Reading changes in a minibinder for a Flammeovirga helix-turn-helix protein

The starting design is a 66-residue helical minibinder, and its target is a helix-turn-helix domain-containing protein from Flammeovirga. Every structure and binding outcome here is a computed prediction that no experiment has checked.

Target sequence: MLNNNLQKIEVIINGTKMIIEDQEKIQSITDIILSDTISEKASVLITSQQAADLLGMSRPTLVKLSDNGKIPFTKNGNRRMYYEKDIRAYQLKREQGAKNIGSLVDLSEDLNLEL

Starting design: SLLRKKYIKKVEKYLKKIKNEYGGDPIYMEAYNYMYKLYKNIKKKGGSAKKLYLFTKYMYYKYFKQ

Structure prediction before any mutation:
Amino acid sequence: MLNNNLQKIEVIINGTKMIIEDQEKIQSITDIILSDTISEKASVLITSQQAADLLGMSRPTLVKLSDNGKIPFTKNGNRRMYYEKDIRAYQLKREQGAKNIGSLVDLSEDLNLEL
Amino acid sequence: SLLRKKYIKKVEKYLKKIKNEYGGDPIYMEAYNYMYKLYKNIKKKGGSAKKLYLFTKYMYYKYFKQ
């Protein structure tokens, strides 16, 4: 009974059982499920200290950025809570800004602005 | 001249906005510190306040405002 490399999955929708044997459809369904799992993890709420640790900055600095509208947050009572996805988005934006520092220096030199 | 003083004032306003909006973030502050050094040098030594203003305005809207 072992063996064959052909796989089947069973899906039950509103009490109706369906058997899917098409390997491309099985792979597509698997990809969708894995994508939902990744998206669900990105929805995790973390504290301001945890967010600051992820960004490598002090908590007061993170709070100031949040209050200036640079990092989205929500309040649970008096505490600021952050979606991890919003912290990762800020990190990505910040990394793009850091790559642009070389362009900043090049432009200033092209304009003959000297240190 | 009055025009030079106006450009320098505008540069100072942009630098203040950047510092207030991003203060403490070491990555953004690296770019700010470079721009501030340019400003100090041009203010002290003379040089084109207009070019400094145009550079500062461009950098603000391209890298900081977004």

The binder's second and third helices lie along a largely nonpolar stretch of the target. Binder Y34, F55 and M59 meet target L104, Y34 also hydrogen bonds to target S108, and binder L38 reaches the target's tail around L113. The loop before the second helix is more polar: binder E21 forms a salt bridge with target K70, while binder D25 pairs with target R94 and hydrogen bonds to target Y90. Each variant is built on the running best and compared with it, and changes always refer to binder positions.

1. What does Y63M do in the third helix? Result: predicted binding is stronger. The tyrosine rests against target N100, and methionine keeps that contact while also reaching target G97. Glycine leaves the helix surface exposed, which may suit a flexible nonpolar chain better than a rigid ring. Binder Y22 and Y28 also gain contact with target K93. M63 is carried forward.

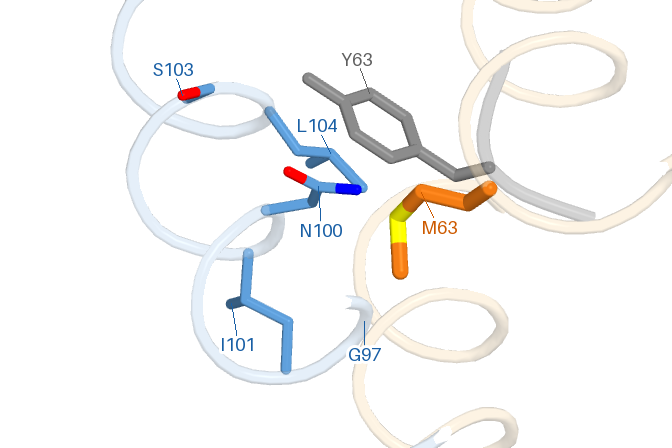
Y63M near target G97, N100 and L104, with the old side chain gray, the new one orange and target residues blue. Only one of the repeated predictions is pictured each time, with dashes for its possible hydrogen bonds; the discussion ignores those that don't recur across predictions.

2. How do L38Y and K62Y fare together? Result: predicted binding is far weaker, and the variant cannot be placed reliably on the target. In the running best, L38 nestles against target L113, E114 and L115, while K62 grazes target N100. A larger ring at 38 may crowd the tail, though either change could be responsible. Neither is kept.

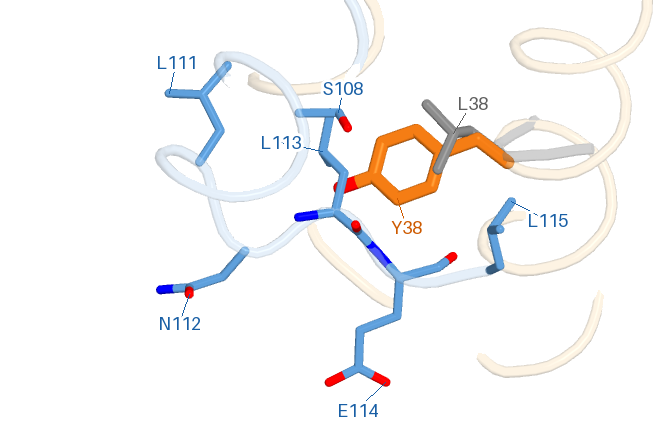
L38Y, laid onto the earlier design's pose, near target L113, E114 and L115.

3. What follows from G24A, Y28N, A31V and I42V? Result: the set is predicted to weaken binding, and its placement is uncertain. Y28 lies against target K93 and R94, whose long side chains a short asparagine would cover poorly. The other replaced residues touch the target only lightly, although losing G24 could restrict the loop's shape. The causes cannot be separated, and the set is dropped.

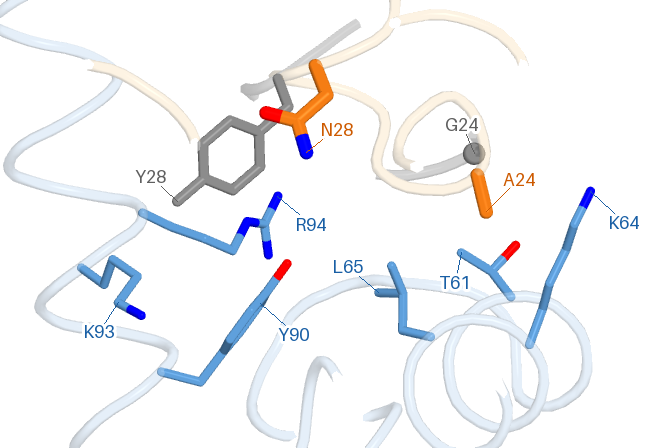
G24A and Y28N near target T61, K93 and R94.

4. What about G23P in the loop, with Q66N at the binder's end? Result: predicted binding is stronger. G23 only skims target T61 and K64, whereas proline sits against target K64 and L65, adding nonpolar surface and probably stiffening the loop. N66 gives up the glutamine's contact with target K93. Nearby, binder E21 gains a backbone hydrogen bond to target K70 as binder N20 loses its bond to target N68. Both changes are kept.

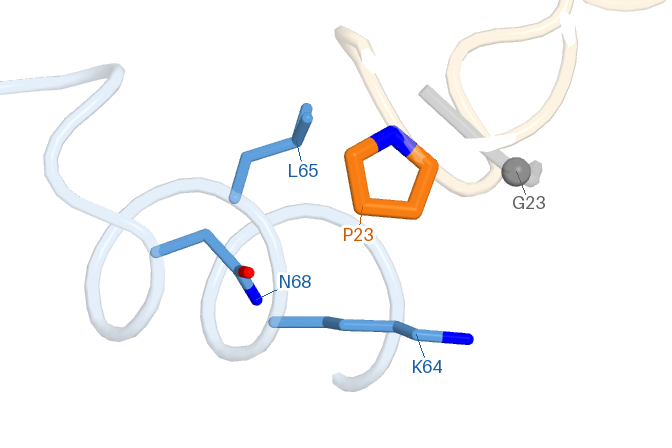
G23P beside target K64, L65 and N68.

5. Where do D25Y, Y28R, K45L and F55L lead? Result: they are predicted to weaken binding greatly, leaving no dependable bound structure. Tyrosine cannot reproduce D25's salt bridge to target R94, and R28 would bring positive charge close to target K93 and R94. K45 has no lasting contact, while F55 covers target L104, L107 and L113. The altered charges are a plausible cause, but the running best stands with the question unsettled.

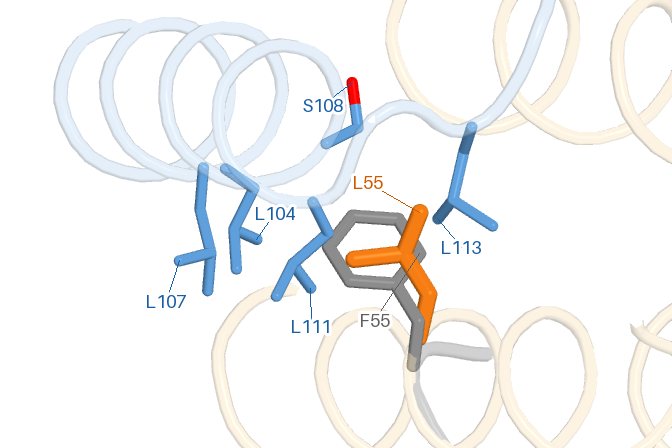
F55L, laid onto the earlier design's pose, near target L104, L107 and L113.

6. What happens with K6I, E30I, I42V and F55L? Result: this combination is predicted to strengthen binding. E30 has no persistent contact in the running best, but I30 meets target I101, a natural nonpolar pairing. L55 retains the phenylalanine's contacts with target L104, L107, S108 and L113, so F55L alone is unlikely to explain variant 5. V42 brushes target L113, and position 6 stays off the interface. All four are carried forward and share the credit.

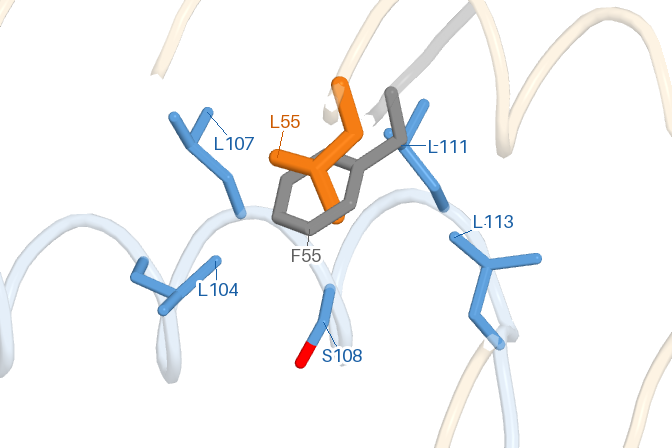
F55L among target L104, L107, S108 and L113.

7. How does the design respond to G24N, V42A, K51I and L52Y? Result: predicted binding is much weaker, with no trustworthy placement. K51 leans on target L111, probably through its hydrocarbon stem, and V42 and L52 sit at the edge of target L113. Shrinking one side chain while enlarging another may upset that corner, and G24N could disturb the loop near target T61. None is retained.

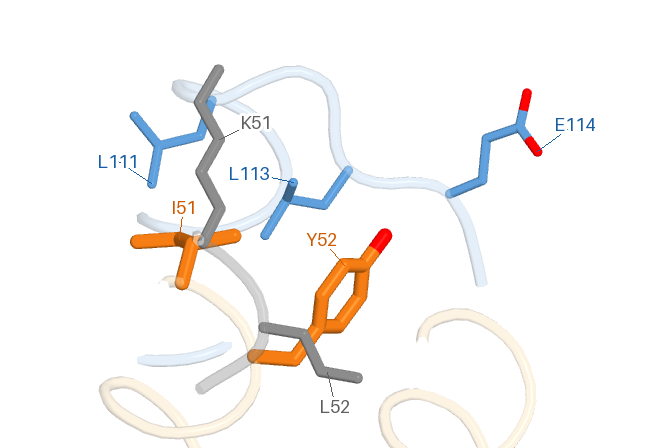
K51I and L52Y near target L111, L113 and E114.

8. What does the reversal N66Q do? Result: predicted binding is about the same. Asparagine just reaches target K93, and the longer glutamine adds only a glancing contact with target N100. This position seems to matter little, which points to G23P as the likelier source of the gain in variant 4. N66 stays.

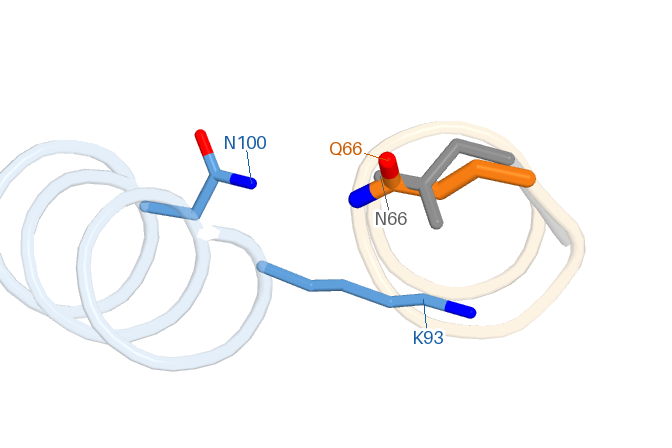
N66Q near target K93 and N100.

9. What comes of Y36K in the second helix? Result: predicted binding is essentially unchanged. Neither tyrosine nor lysine holds a contact with the target, so this position apparently accepts quite different chemistry. Binder I27 loses touch with target A98 at no evident cost. The running best keeps Y36.

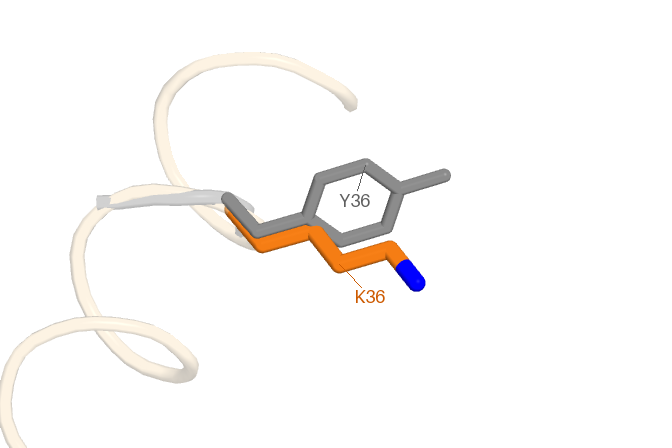
Y36K, with no target residue close enough to be drawn.

10. What is the effect of Y34F with K51W? Result: predicted binding is far weaker. F34 still lies against target L104, V105, S108 and L115, but without the hydroxyl it cannot hydrogen bond to S108. W51 touches target L111, as the lysine does, and binder P23, L38 and M59 each lose some contact. The missing hydrogen bond is a reasonable suspect, though the bulky tryptophan may contribute. Both changes are discarded.

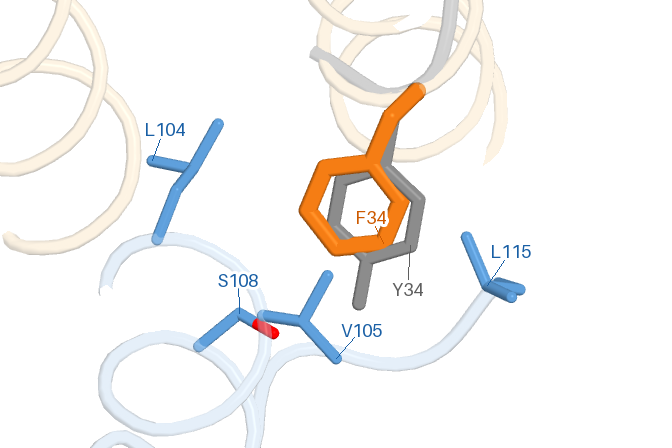
Y34F beside target L104, V105, S108 and L115.

11. How do Y28L, A31L, K51H and L52Q play out? Result: the group is predicted to weaken binding sharply, and no bound arrangement is convincing. A31 sits close to target I101 and L104, where leucine may not fit. Q52 would put a polar group by target L113, while the other changes replace Y28 near target R94 and K51 against target L111. Any of these could matter, and the running best remains.

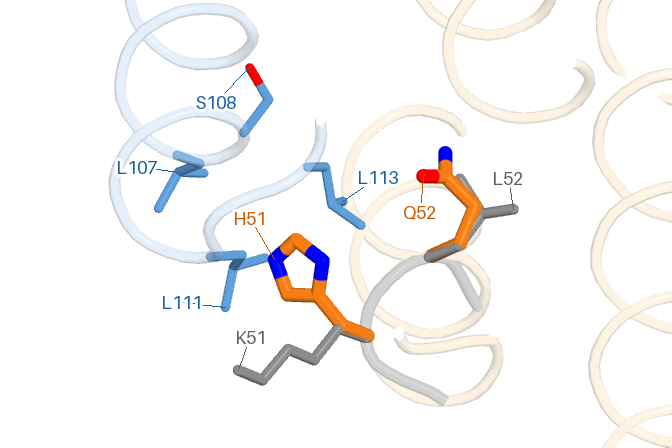
K51H and L52Q, laid onto the earlier design's pose, near target L111 and L113.

12. What do G24N and K51L do as a pair? Result: predicted binding is much weaker. N24 lightly touches target K64 as well as T61, L51 preserves the contact with target L111, and binder L38 slips away from target E114. These small shifts do not explain so large a drop. The loop may need glycine's backbone freedom, or lysine's charge may matter. The pair is set aside.

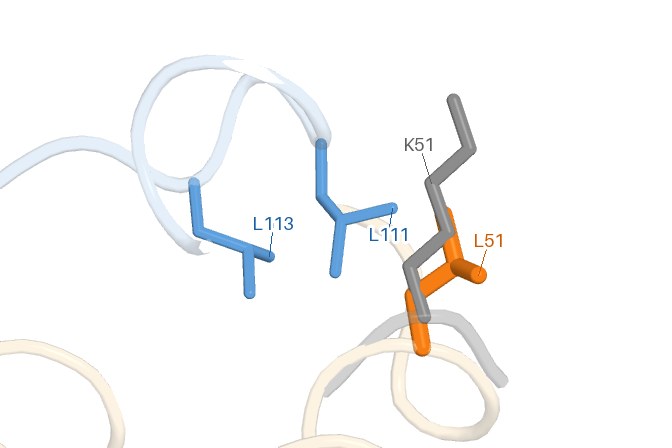
K51L near target L111 and L113.

13. What about D25S, Y28K, L52Q and M59Y? Result: together they are predicted to weaken binding severely, and the variant's position is unresolved. As in variant 5, the salt bridge from D25 to target R94 is removed and a positive residue arrives nearby. Q52 again brings polarity near target L113, and a rigid ring replaces M59 against target N100 and L104. The repeated charge pattern is suggestive but not isolated. Nothing is carried forward.

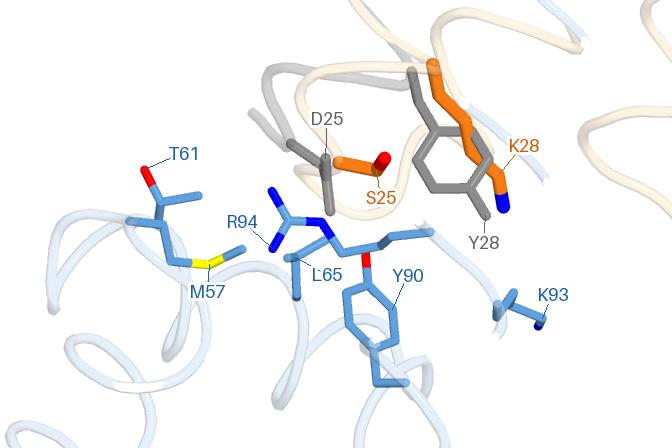
D25S and Y28K, laid onto the earlier design's pose, near target Y90, K93 and R94.

14. What does Y32R do in the second helix? Result: it is predicted to strengthen binding. Neither residue has a stable contact with the target, so the effect seems indirect. Binder Y22 gains a backbone hydrogen bond to target N68 and binder I27 reaches target G97, while binder P23 leaves target L65. A subtle repositioning of the loop and helix could account for this. R32 joins the running best.

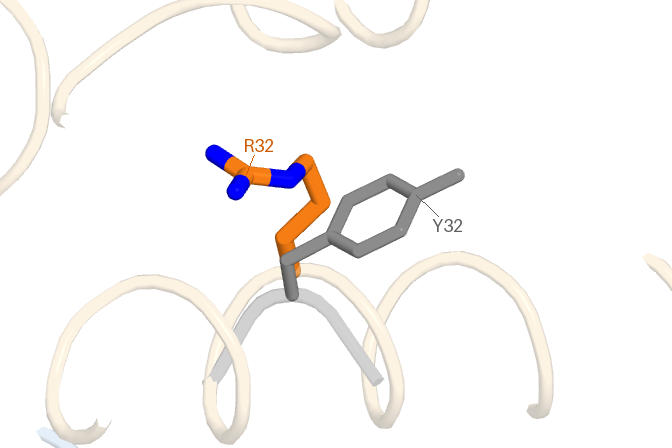
Y32R, with no target residue near enough to be shown.

15. How does the binder take M35A and L55G? Result: predicted binding is far weaker, and the complex cannot be modelled with confidence. Both original residues cover target L104, and L55 also meets target L107, S108 and L113. Trimming them probably hollows out the nonpolar centre of the interface, and glycine may loosen the third helix. M35 and L55 stay.

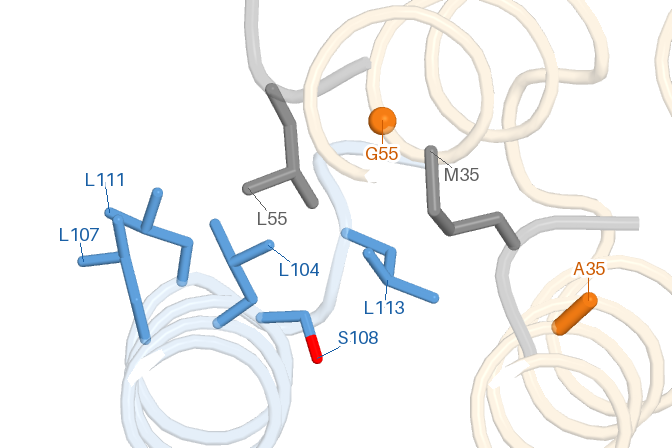
L55G and M35A near target L104, L107 and L113.

16. What follows from A31P, within the second helix? Result: predicted binding is much weaker. Proline keeps the alanine's contact with target I101, but it lacks the backbone NH that helical hydrogen bonding needs. A distorted helix could explain why binder Y22 loses its bond to target N68 and binder M63 leaves target G97, although binder I27 gains contact with target R94. A31 is retained.

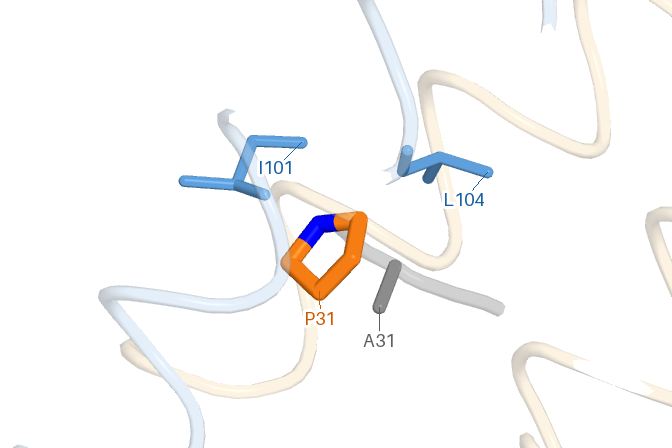
A31P beside target I101 and L104.

The best design overall is variant 14, which carries K6I, G23P, E30I, Y32R, I42V, F55L, Y63M and Q66N. Its predicted binding is far stronger than the starting design's, and its interface is modelled with confidence.

Final design: SLLRKIYIKKVEKYLKKIKNEYPGDPIYMIARNYMYKLYKNVKKKGGSAKKLYLLTKYMYYKMFKN

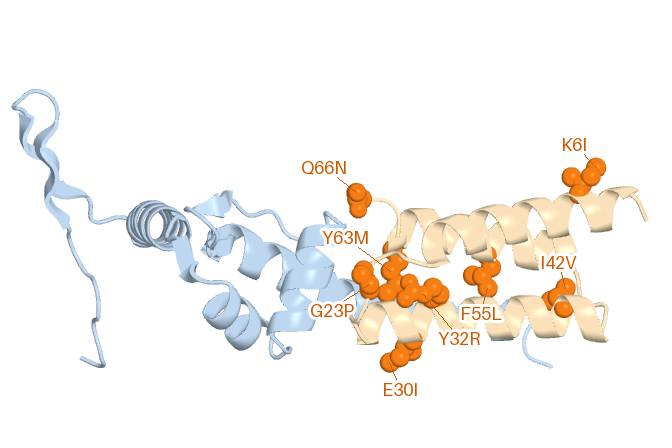
The whole final complex, with the target pale blue, the binder pale orange and side chains that differ from the start as orange spheres.

The predictions favor a continuous nonpolar face along target G97, I101, L104, L107 and L113, supplied by binder I30, M35, L38, L55, M59 and M63, with a small alanine at 31. They favor tyrosine at binder 34, where the ring covers target L104 and V105 and the hydroxyl can hydrogen bond to target S108 and E114. In the binder's loop, they favor acidic E21 and D25 opposite target K70 and R94, aromatic Y22 among target L65, Y90 and K93, and proline at 23 against target K64. Binder positions 36 and 66 appear more forgiving.

The clearest thing to avoid is proline at binder 31, inside the helix. With less certainty, because these changes come in groups, the predictions also disfavor trimming binder 35 and 55, enlarging 38, removing the hydroxyl at 34, bringing positive charge toward target K93 and R94, and replacing binder G24, D25, Y28, K51 or L52.